Researcher: A phenylalanine on one helix stands out at this site, with three hydrophobic side chains of the binder gathered against it. The target is a DUF416 domain-containing protein from Oceanospirillaceae, and the binder is a 114-residue nanobody.

The target sequence is: MTTPARRSATAFLIARVNQPHIDLAADSGYSDMSHLNKLLQKTSAYLRGELKSEANLLRFHEAFCEWREQLPDADNLNEVIIQLISSAAYSAVESLFDPECDDTDLLINAVNEIYADMKDAGSDTADFEEYFTSLLDACAEVVNENAARPLPAAYFDLLKQADASLFGLSQ

The starting nanobody is: QVQLVESGGGLVQAGGSLRLSCAASGSIFSLFAIGWYRQAPGKQRELVAAIASDGSTDYADSVKGRFTLSRDNAKNTVYLQMNSLKPEDTAVYYCNVVGWGGYWGQGTQVTVSS

Structure prediction before any mutation:
């Protein structure tokens, strides 16, 4: 079992590195992405220690949850990825405040199921899978078992240096 | 940013040929399965040909034997060679990563006159 900070770090990594898919969904008109983007921004600031207010983060989380309830069903792969990002963004906040929230394995499994769908469509996912594993391993190294908020600078460096989404879109 | 740009469309007489290109920016284009889709006025968009990352191809029955799909991974480009064109091939042609059906480029118009 992992700590709240480690569970949040893993969930936030899964949400944040997939930013290009949010941008693509916004361009396609799938949904208004502003609530998702704002929550990711505030969660990053909170994990960094720059946003001090728990109540402030939770206000954005509540608005995000209302938006998420209205999110259309996924009709294509990018929209499935948006559903993943939304679940990861939700779990990144919930992991900090609900000791029973441990979605790490569910999120990892969801990423791997998307790779299986991509393989079924004829894409080669081996490099994406290796990249994902390397990001998870790096996350575990920099956010150790005793980690608490604020997360270490090395974690945010890892996110900044990630130059592609988990599914092959670059920044 | 990944962007797929279609080109090569035009007006052609029935029985003629065209070659469409689907060009991408992005270093990992070769890993994706790429599909060509077409949409005629008043009809749904349909997949006409797909090429997997390993180069294997699949074609809709309506175009088999007439269309040939190939890829040049060094140029990040997929080509659709269309031979023996028919008026019913008239459509806007789009390329996309297979499965990414929520985002479409401008496409390239193909018009086959009788």
């Amino acid at each position: 079992m992992t700590t709240p900070a480690r569970r949040s770090a893993t969930a936030f990594l899964i949400a944040r590195v997939n930013q290009p898919h949010i941008d693509l969904a916004a361009d396609s008109g799938y949904s208004d992405m502003s609530h998702l983007n704002k929550l990711l921004q505030k969660t990053s600031a909170y994990l960094r220690g720059e946003l001090k207010s728990e109540a402030n983060l939770l206000r954005f989380h509540e608005a995000f949850c209302e938006w998420r309830e209205q999110l259309p069903d996924a009709d294509n792969l990018n929209e499935v990825i948006i559903q993943l990002i939304s679940s990861a963004a939700y779990s990144a906040v919930e992991s900090l405040f609900d000791p029973e929230c441990d979605d790490t394995d569910l999120l990892i499994n969801a990423v791997n199921e998307i790779y299986a769908d991509m393989k079924d469509a004829g894409s080669d996912t081996a490099d994406f899978e290796e990249y994902f594993t390397s990001l998870l391993d790096a996350c575990a190294e920099v956010v150790n078992e005793n980690a608490a908020r604020p997360l270490p600078a090395a974690y945010f460096d890892l996110l900044k240096q990630a130059d592609a989404s988990l599914f092959g879109l670059s920044q | 940013q990944v962007q797929l740009v279609e080109s090569g469309g035009g007006l052609v007489q029935a029985g003629g040929s065209l070659r469409l290109s689907c060009a991408a920016s992005g270093s990992i284009f070769s890993l994706f399965a790429i599909g060509w889709y077409r949409q005629a006025p008043g009809k749904q968009r349909e997949l006409v040909a797909a090429i997997a990352s390993d180069g294997s191809t699949d074609y809709a029955d309506s175009v088999k034997g007439r269309f040939t799909l190939s890829r040049d991974n060094a140029k990040n480009t997929v080509y659709l060679q269309m031979n023996s064109l028919k008026p019913e091939d008239t459509a806007v042609y789009y390329c996309n990563v297979v499965g990414w059906g929520g985002y479409w480029g401008q496409g390239t118009q193909v018009t086959v006159s009788s």

How do they meet?

Modeller: That phenylalanine is target F128, met by I28, L31 and F32 of the binder's CDR1. CDR2 lies against target G122, while W100 in CDR3 nestles among target residues including H21, L77 and L169. Numbering runs sequentially along each chain and follows no antibody scheme. All structures and binding effects here are predicted by computation, with no experimental measurement behind them. Each round modifies the template, meaning the best design so far.

Researcher: What does the replacement S53Q in CDR2 do?

Modeller: Computed binding goes down. Binder S53 hydrogen-bonds to the backbone of target G122 through both its own backbone and its hydroxyl. With glutamine, the nanobody cannot be placed reliably. A long side chain may fit poorly where the backbones come so close.

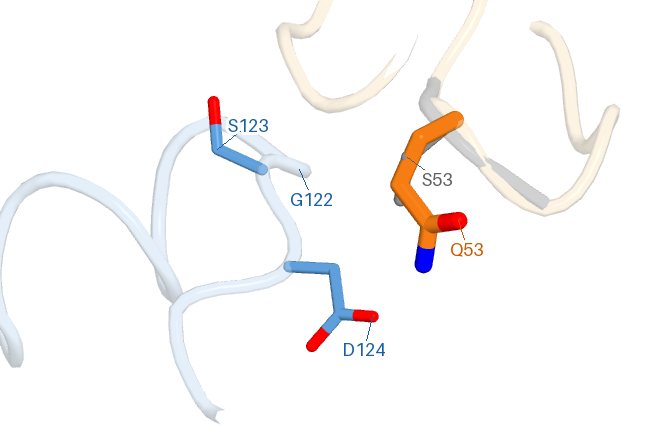
S53Q beside target G122, S123 and D124, with the old side chain in gray, the new one in orange and target residues in blue. Throughout, dashed lines are the polar contacts of just the one model drawn; the text counts only contacts that most of the models share.

Researcher: And A52V, next door?

Modeller: It is predicted to impair binding. The methyl group of binder A52 rests against target G122, and the valine variant has no dependable binding geometry. Its branching plausibly crowds the target loop.

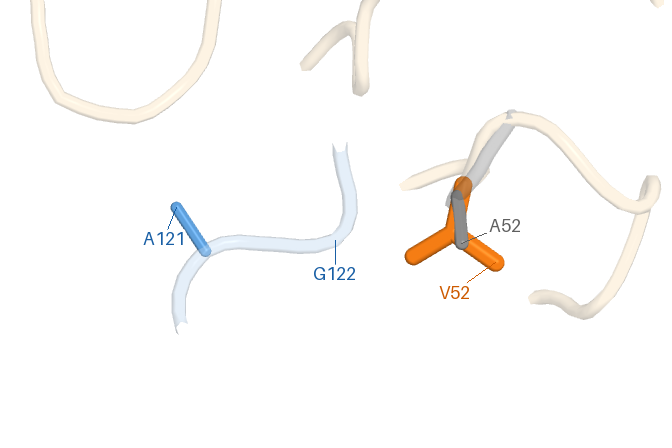
A52V with target A121 and G122.

Researcher: What about G102Y in CDR3?

Modeller: This replacement is predicted to diminish binding, so the starting design remains the template. Binder G102 only grazes target S28 and N76, yet with tyrosine the arrangement of the complex becomes uncertain. CDR3 may need glycine's flexibility or small size here.

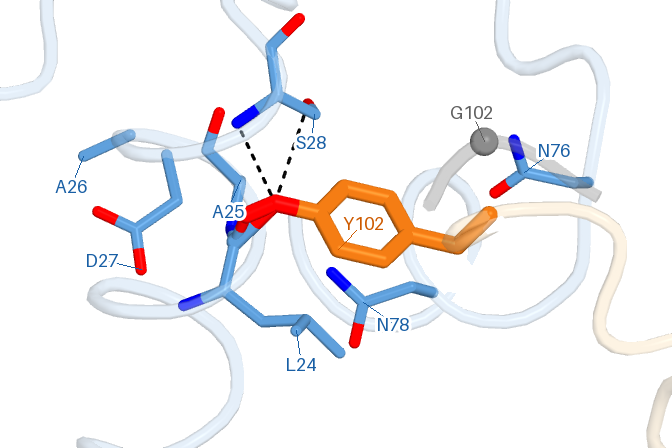
G102Y near target L24 through S28, N76 and N78.

Researcher: How does L31K in CDR1 fare?

Modeller: Computed binding goes up sharply, and this becomes the template. Binder L31 lies against target D124 and F128, with a backbone hydrogen bond to D124. Lysine gives up the F128 contact, keeps those with D124, and adds salt bridges to target D124 and D127. A positive charge appears to suit this acidic patch much better than a purely hydrophobic side chain.

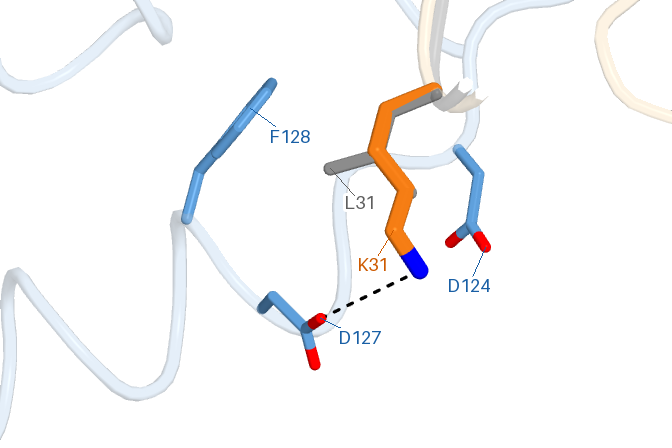
L31K with target D124, D127 and F128.

Researcher: What happens with K31L/V98I/G99Y?

Modeller: The combination is predicted to impair binding severely. Binder I98 touches target A121 as valine does, Y99 adds its own contact with A121, and W100 picks up target L24, but the salt bridges at position 31 disappear. The previous round makes their loss the likely main cost, while the separate effects of the CDR3 replacements are unknown.

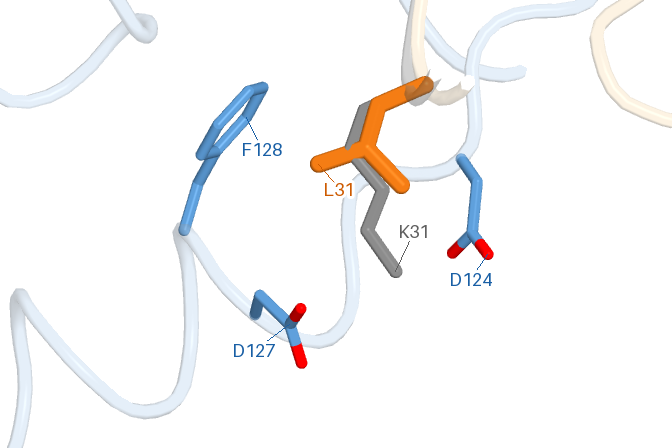
K31L with target D124, D127 and F128.

Researcher: And Y103T, at the end of CDR3?

Modeller: Computed binding is essentially unchanged, and the template keeps Y103. The tyrosine leans on target L24, whereas threonine only brushes L24 and S28. Binder W100 trades contacts with target L77 and L169 for N78, and the backbone of binder G101 gains a hydrogen bond to target N76. These gains and losses may cancel.

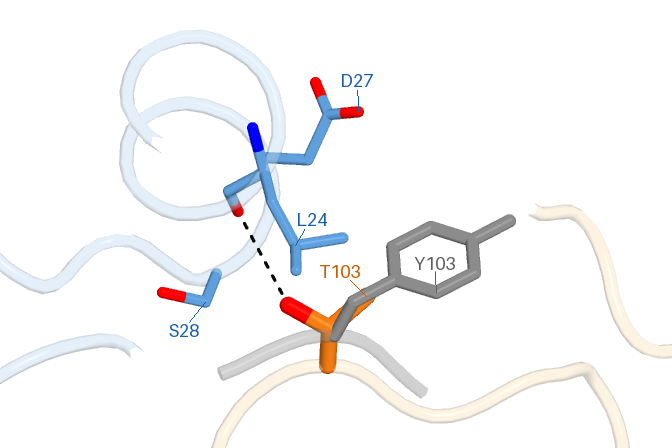
Y103T near target L24, D27 and S28.

Researcher: Back in CDR1, what follows from F32T?

Modeller: Computed binding goes down steeply. In the template, binder F32 sits against target M118, F128 and G168; with threonine, no trustworthy placement emerges. A short, polar side chain probably covers this hydrophobic surface poorly.

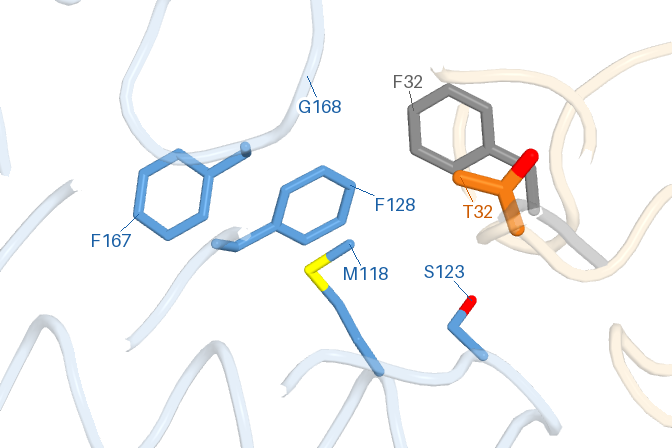
F32T among target M118, S123, F128, F167 and G168.

Researcher: What does S53N give?

Modeller: It is predicted to diminish binding. Asparagine keeps the backbone hydrogen bond with target G122 and reaches target D124, but the bond from serine's hydroxyl is gone. Binder K31 also loses its packing and salt bridge with D124 and settles against target D127. Asparagine may therefore disturb a useful neighbour, a cost that a new hydrogen bond from binder G101 to target N76 apparently does not repay.

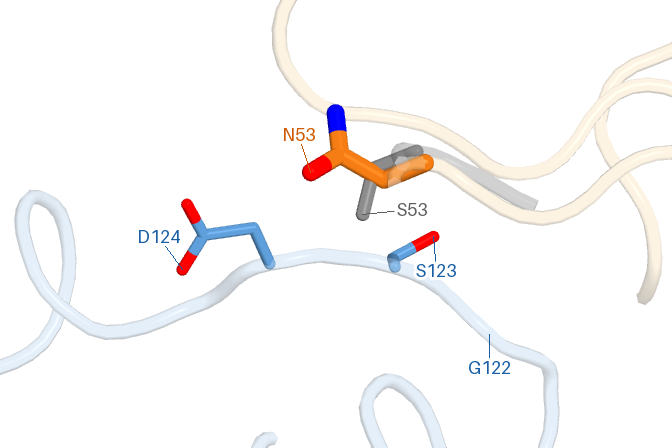
S53N beside target G122, S123 and D124.

Researcher: How about I28V/G99L/G101A?

Modeller: Together they are predicted to impair binding. Binder L99 gains contact with target A121, A101 with target N76, and W100 with target L24, while shortening I28 to valine nearly removes its contact with target G168. That loss could matter, as could replacing two flexible glycines, but this round does not separate them.

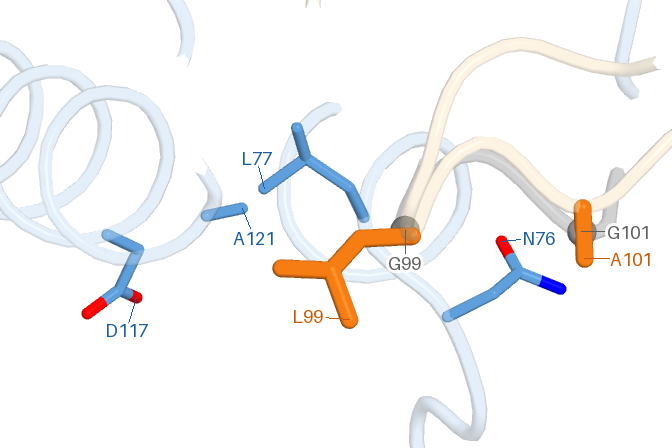
G99L/G101A with target N76, L77, D117 and A121.

Researcher: What is the effect of A33K?

Modeller: It is predicted to diminish binding greatly. Binder A33 fits against target G122, and its backbone hydrogen-bonds to target S123. The lysine variant finds no convincing position on the target, which suggests too little room for a long, charged side chain.

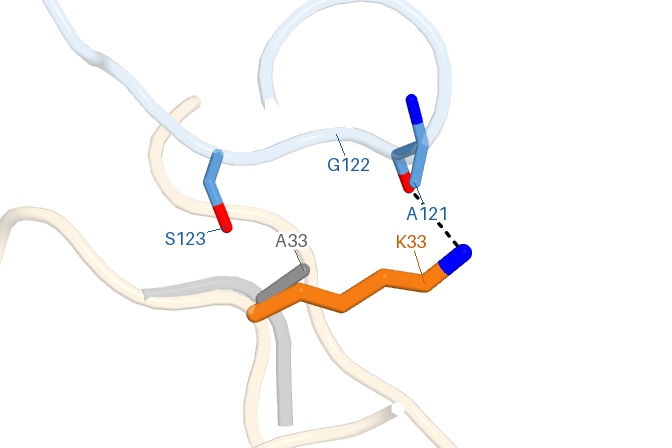
A33K beside target A121, G122 and S123.

Researcher: And K31D?

Modeller: Computed binding goes down by a wide margin. The replacement removes the lysine that pairs with target D124 and D127, and the resulting complex is too uncertain to read contacts from. Repulsion between carboxylates is a reasonable inference, consistent with lysine outperforming both leucine and aspartate here.

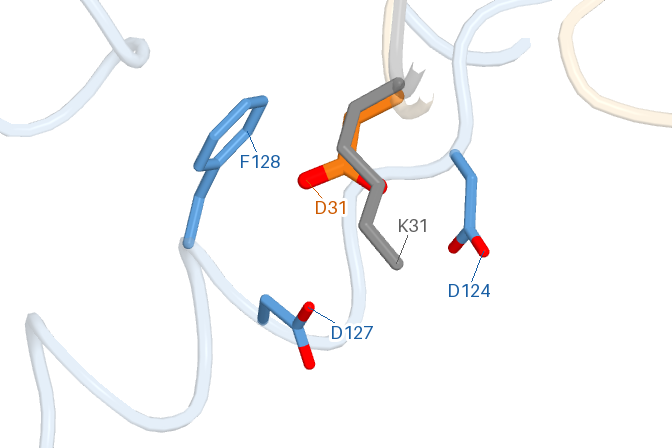
K31D with target D124, D127 and F128.

Researcher: What comes of K31L/F32M/S53T?

Modeller: This set is predicted to impair binding heavily. It removes the charge facing target D124 and D127 and the ring against target F128, and adds a branch beside target G122. No reliable binding mode results. Losing K31 probably contributes, but methionine and threonine cannot be judged individually.

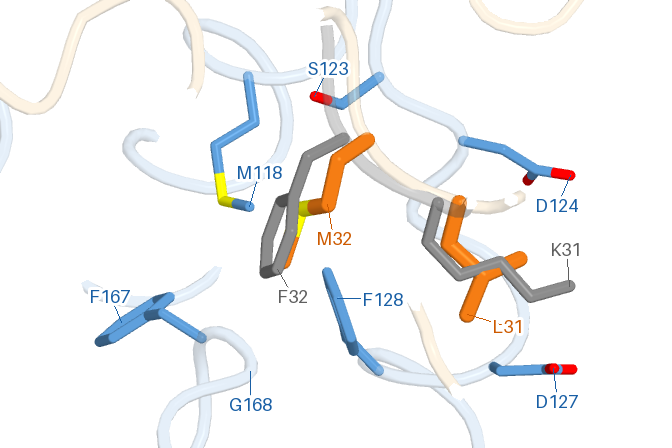
K31L/F32M with target residues including M118, D124, D127 and F128.

Researcher: Turning to CDR3, what about G99R/G101P/G102L?

Modeller: Computed binding goes down markedly, so the template still carries only L31K. In it, the backbones of binder G99 and G102 hydrogen-bond to target L77 and S28 respectively, and G101 skims target N76. The variant's placement is unresolved. Replacing three glycines, one with rigid proline, may keep the loop from taking its bound shape.

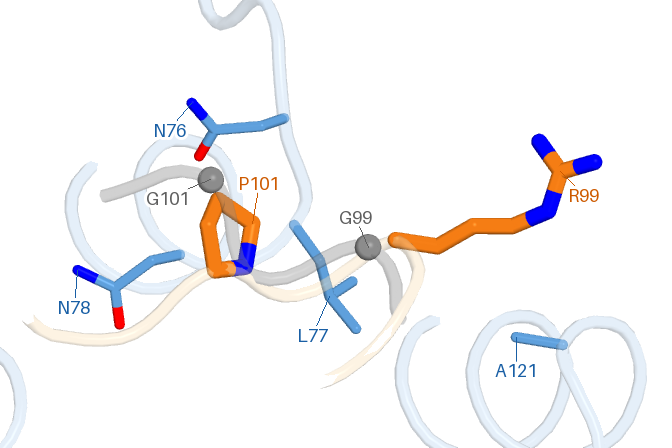
G99R/G101P laid onto the earlier design's pose, with target N76, L77, N78 and A121.

Researcher: And G99N alone?

Modeller: It is predicted to improve binding, and joins L31K in the template. Binder N99 retains the backbone hydrogen bond with target L77, and neighbouring W100 gains one with the backbone of target N78. Asparagine may favor a loop shape that allows this pairing, although the contacts do not show how.

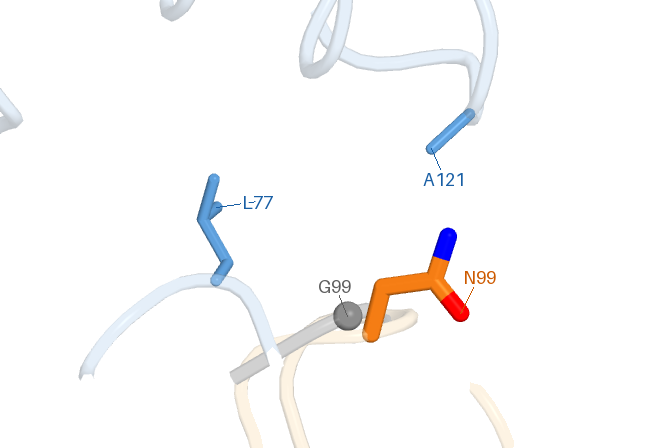
G99N with target L77 and A121.

Researcher: What does S27Y/F32L/S53A do?

Modeller: The trio is predicted to boost binding strongly and is carried forward. Binder S27 has no lasting target contact, whereas Y27 lies against target L169. L32 keeps phenylalanine's contact with target F128, though not those with M118 and G168. A53 lacks the hydroxyl but preserves the backbone bond to target G122 and fits against S123 and D124.

Nearby, binder G26 and I28 gain backbone hydrogen bonds with target S170 and G168 respectively, and K31 now touches F128. CDR1 seems to sit better along the target's C-terminal loop, but no single replacement can take the credit.

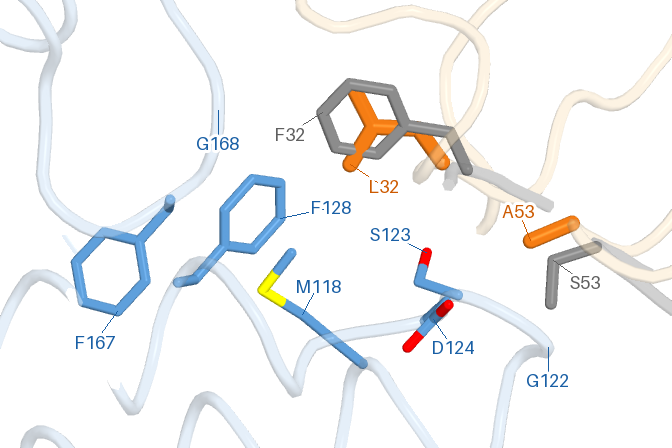
F32L/S53A with target residues including M118, G122, S123, D124 and F128.

Researcher: Which design comes out best overall?

Modeller: The one carrying S27Y/L31K/F32L/S53A/G99N, with far better predicted binding than the start and a confidently modelled interface.

Its sequence is: QVQLVESGGGLVQAGGSLRLSCAASGYIFSKLAIGWYRQAPGKQRELVAAIAADGSTDYADSVKGRFTLSRDNAKNTVYLQMNSLKPEDTAVYYCNVVNWGGYWGQGTQVTVSS

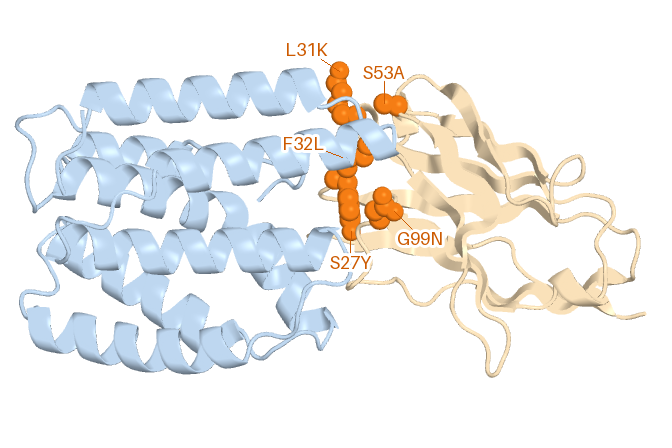
The whole final complex, with the target in pale blue, the binder in pale orange and side chains that differ from the start as orange spheres.

Researcher: So what does this target want from a binder?

Modeller: The predictions most clearly favor a positive side chain at binder position 31, facing target D124 and D127. Around it they favor hydrophobic packing, with I28 and L32 against target F128 and Y27 against target L169, though Y27 and L32 are supported only as part of a group. Small residues at binder positions 33, 52 and 53 suit the close approach to the target loop from G122 to D124. In CDR3, W100 provides broad aromatic contact, although it is never varied, and asparagine is preferred to glycine at 99, where the loop pairs with the backbone of target L77 and N78. Position 103 accepts either tyrosine or threonine.

The predictions argue against a negative charge at 31, a short polar residue at 32, added bulk facing target G122, and a large ring at 102. Extra packing on target A121 is no guarantee of better computed binding, so the safer course is to preserve the salt bridges and backbone hydrogen bonds first.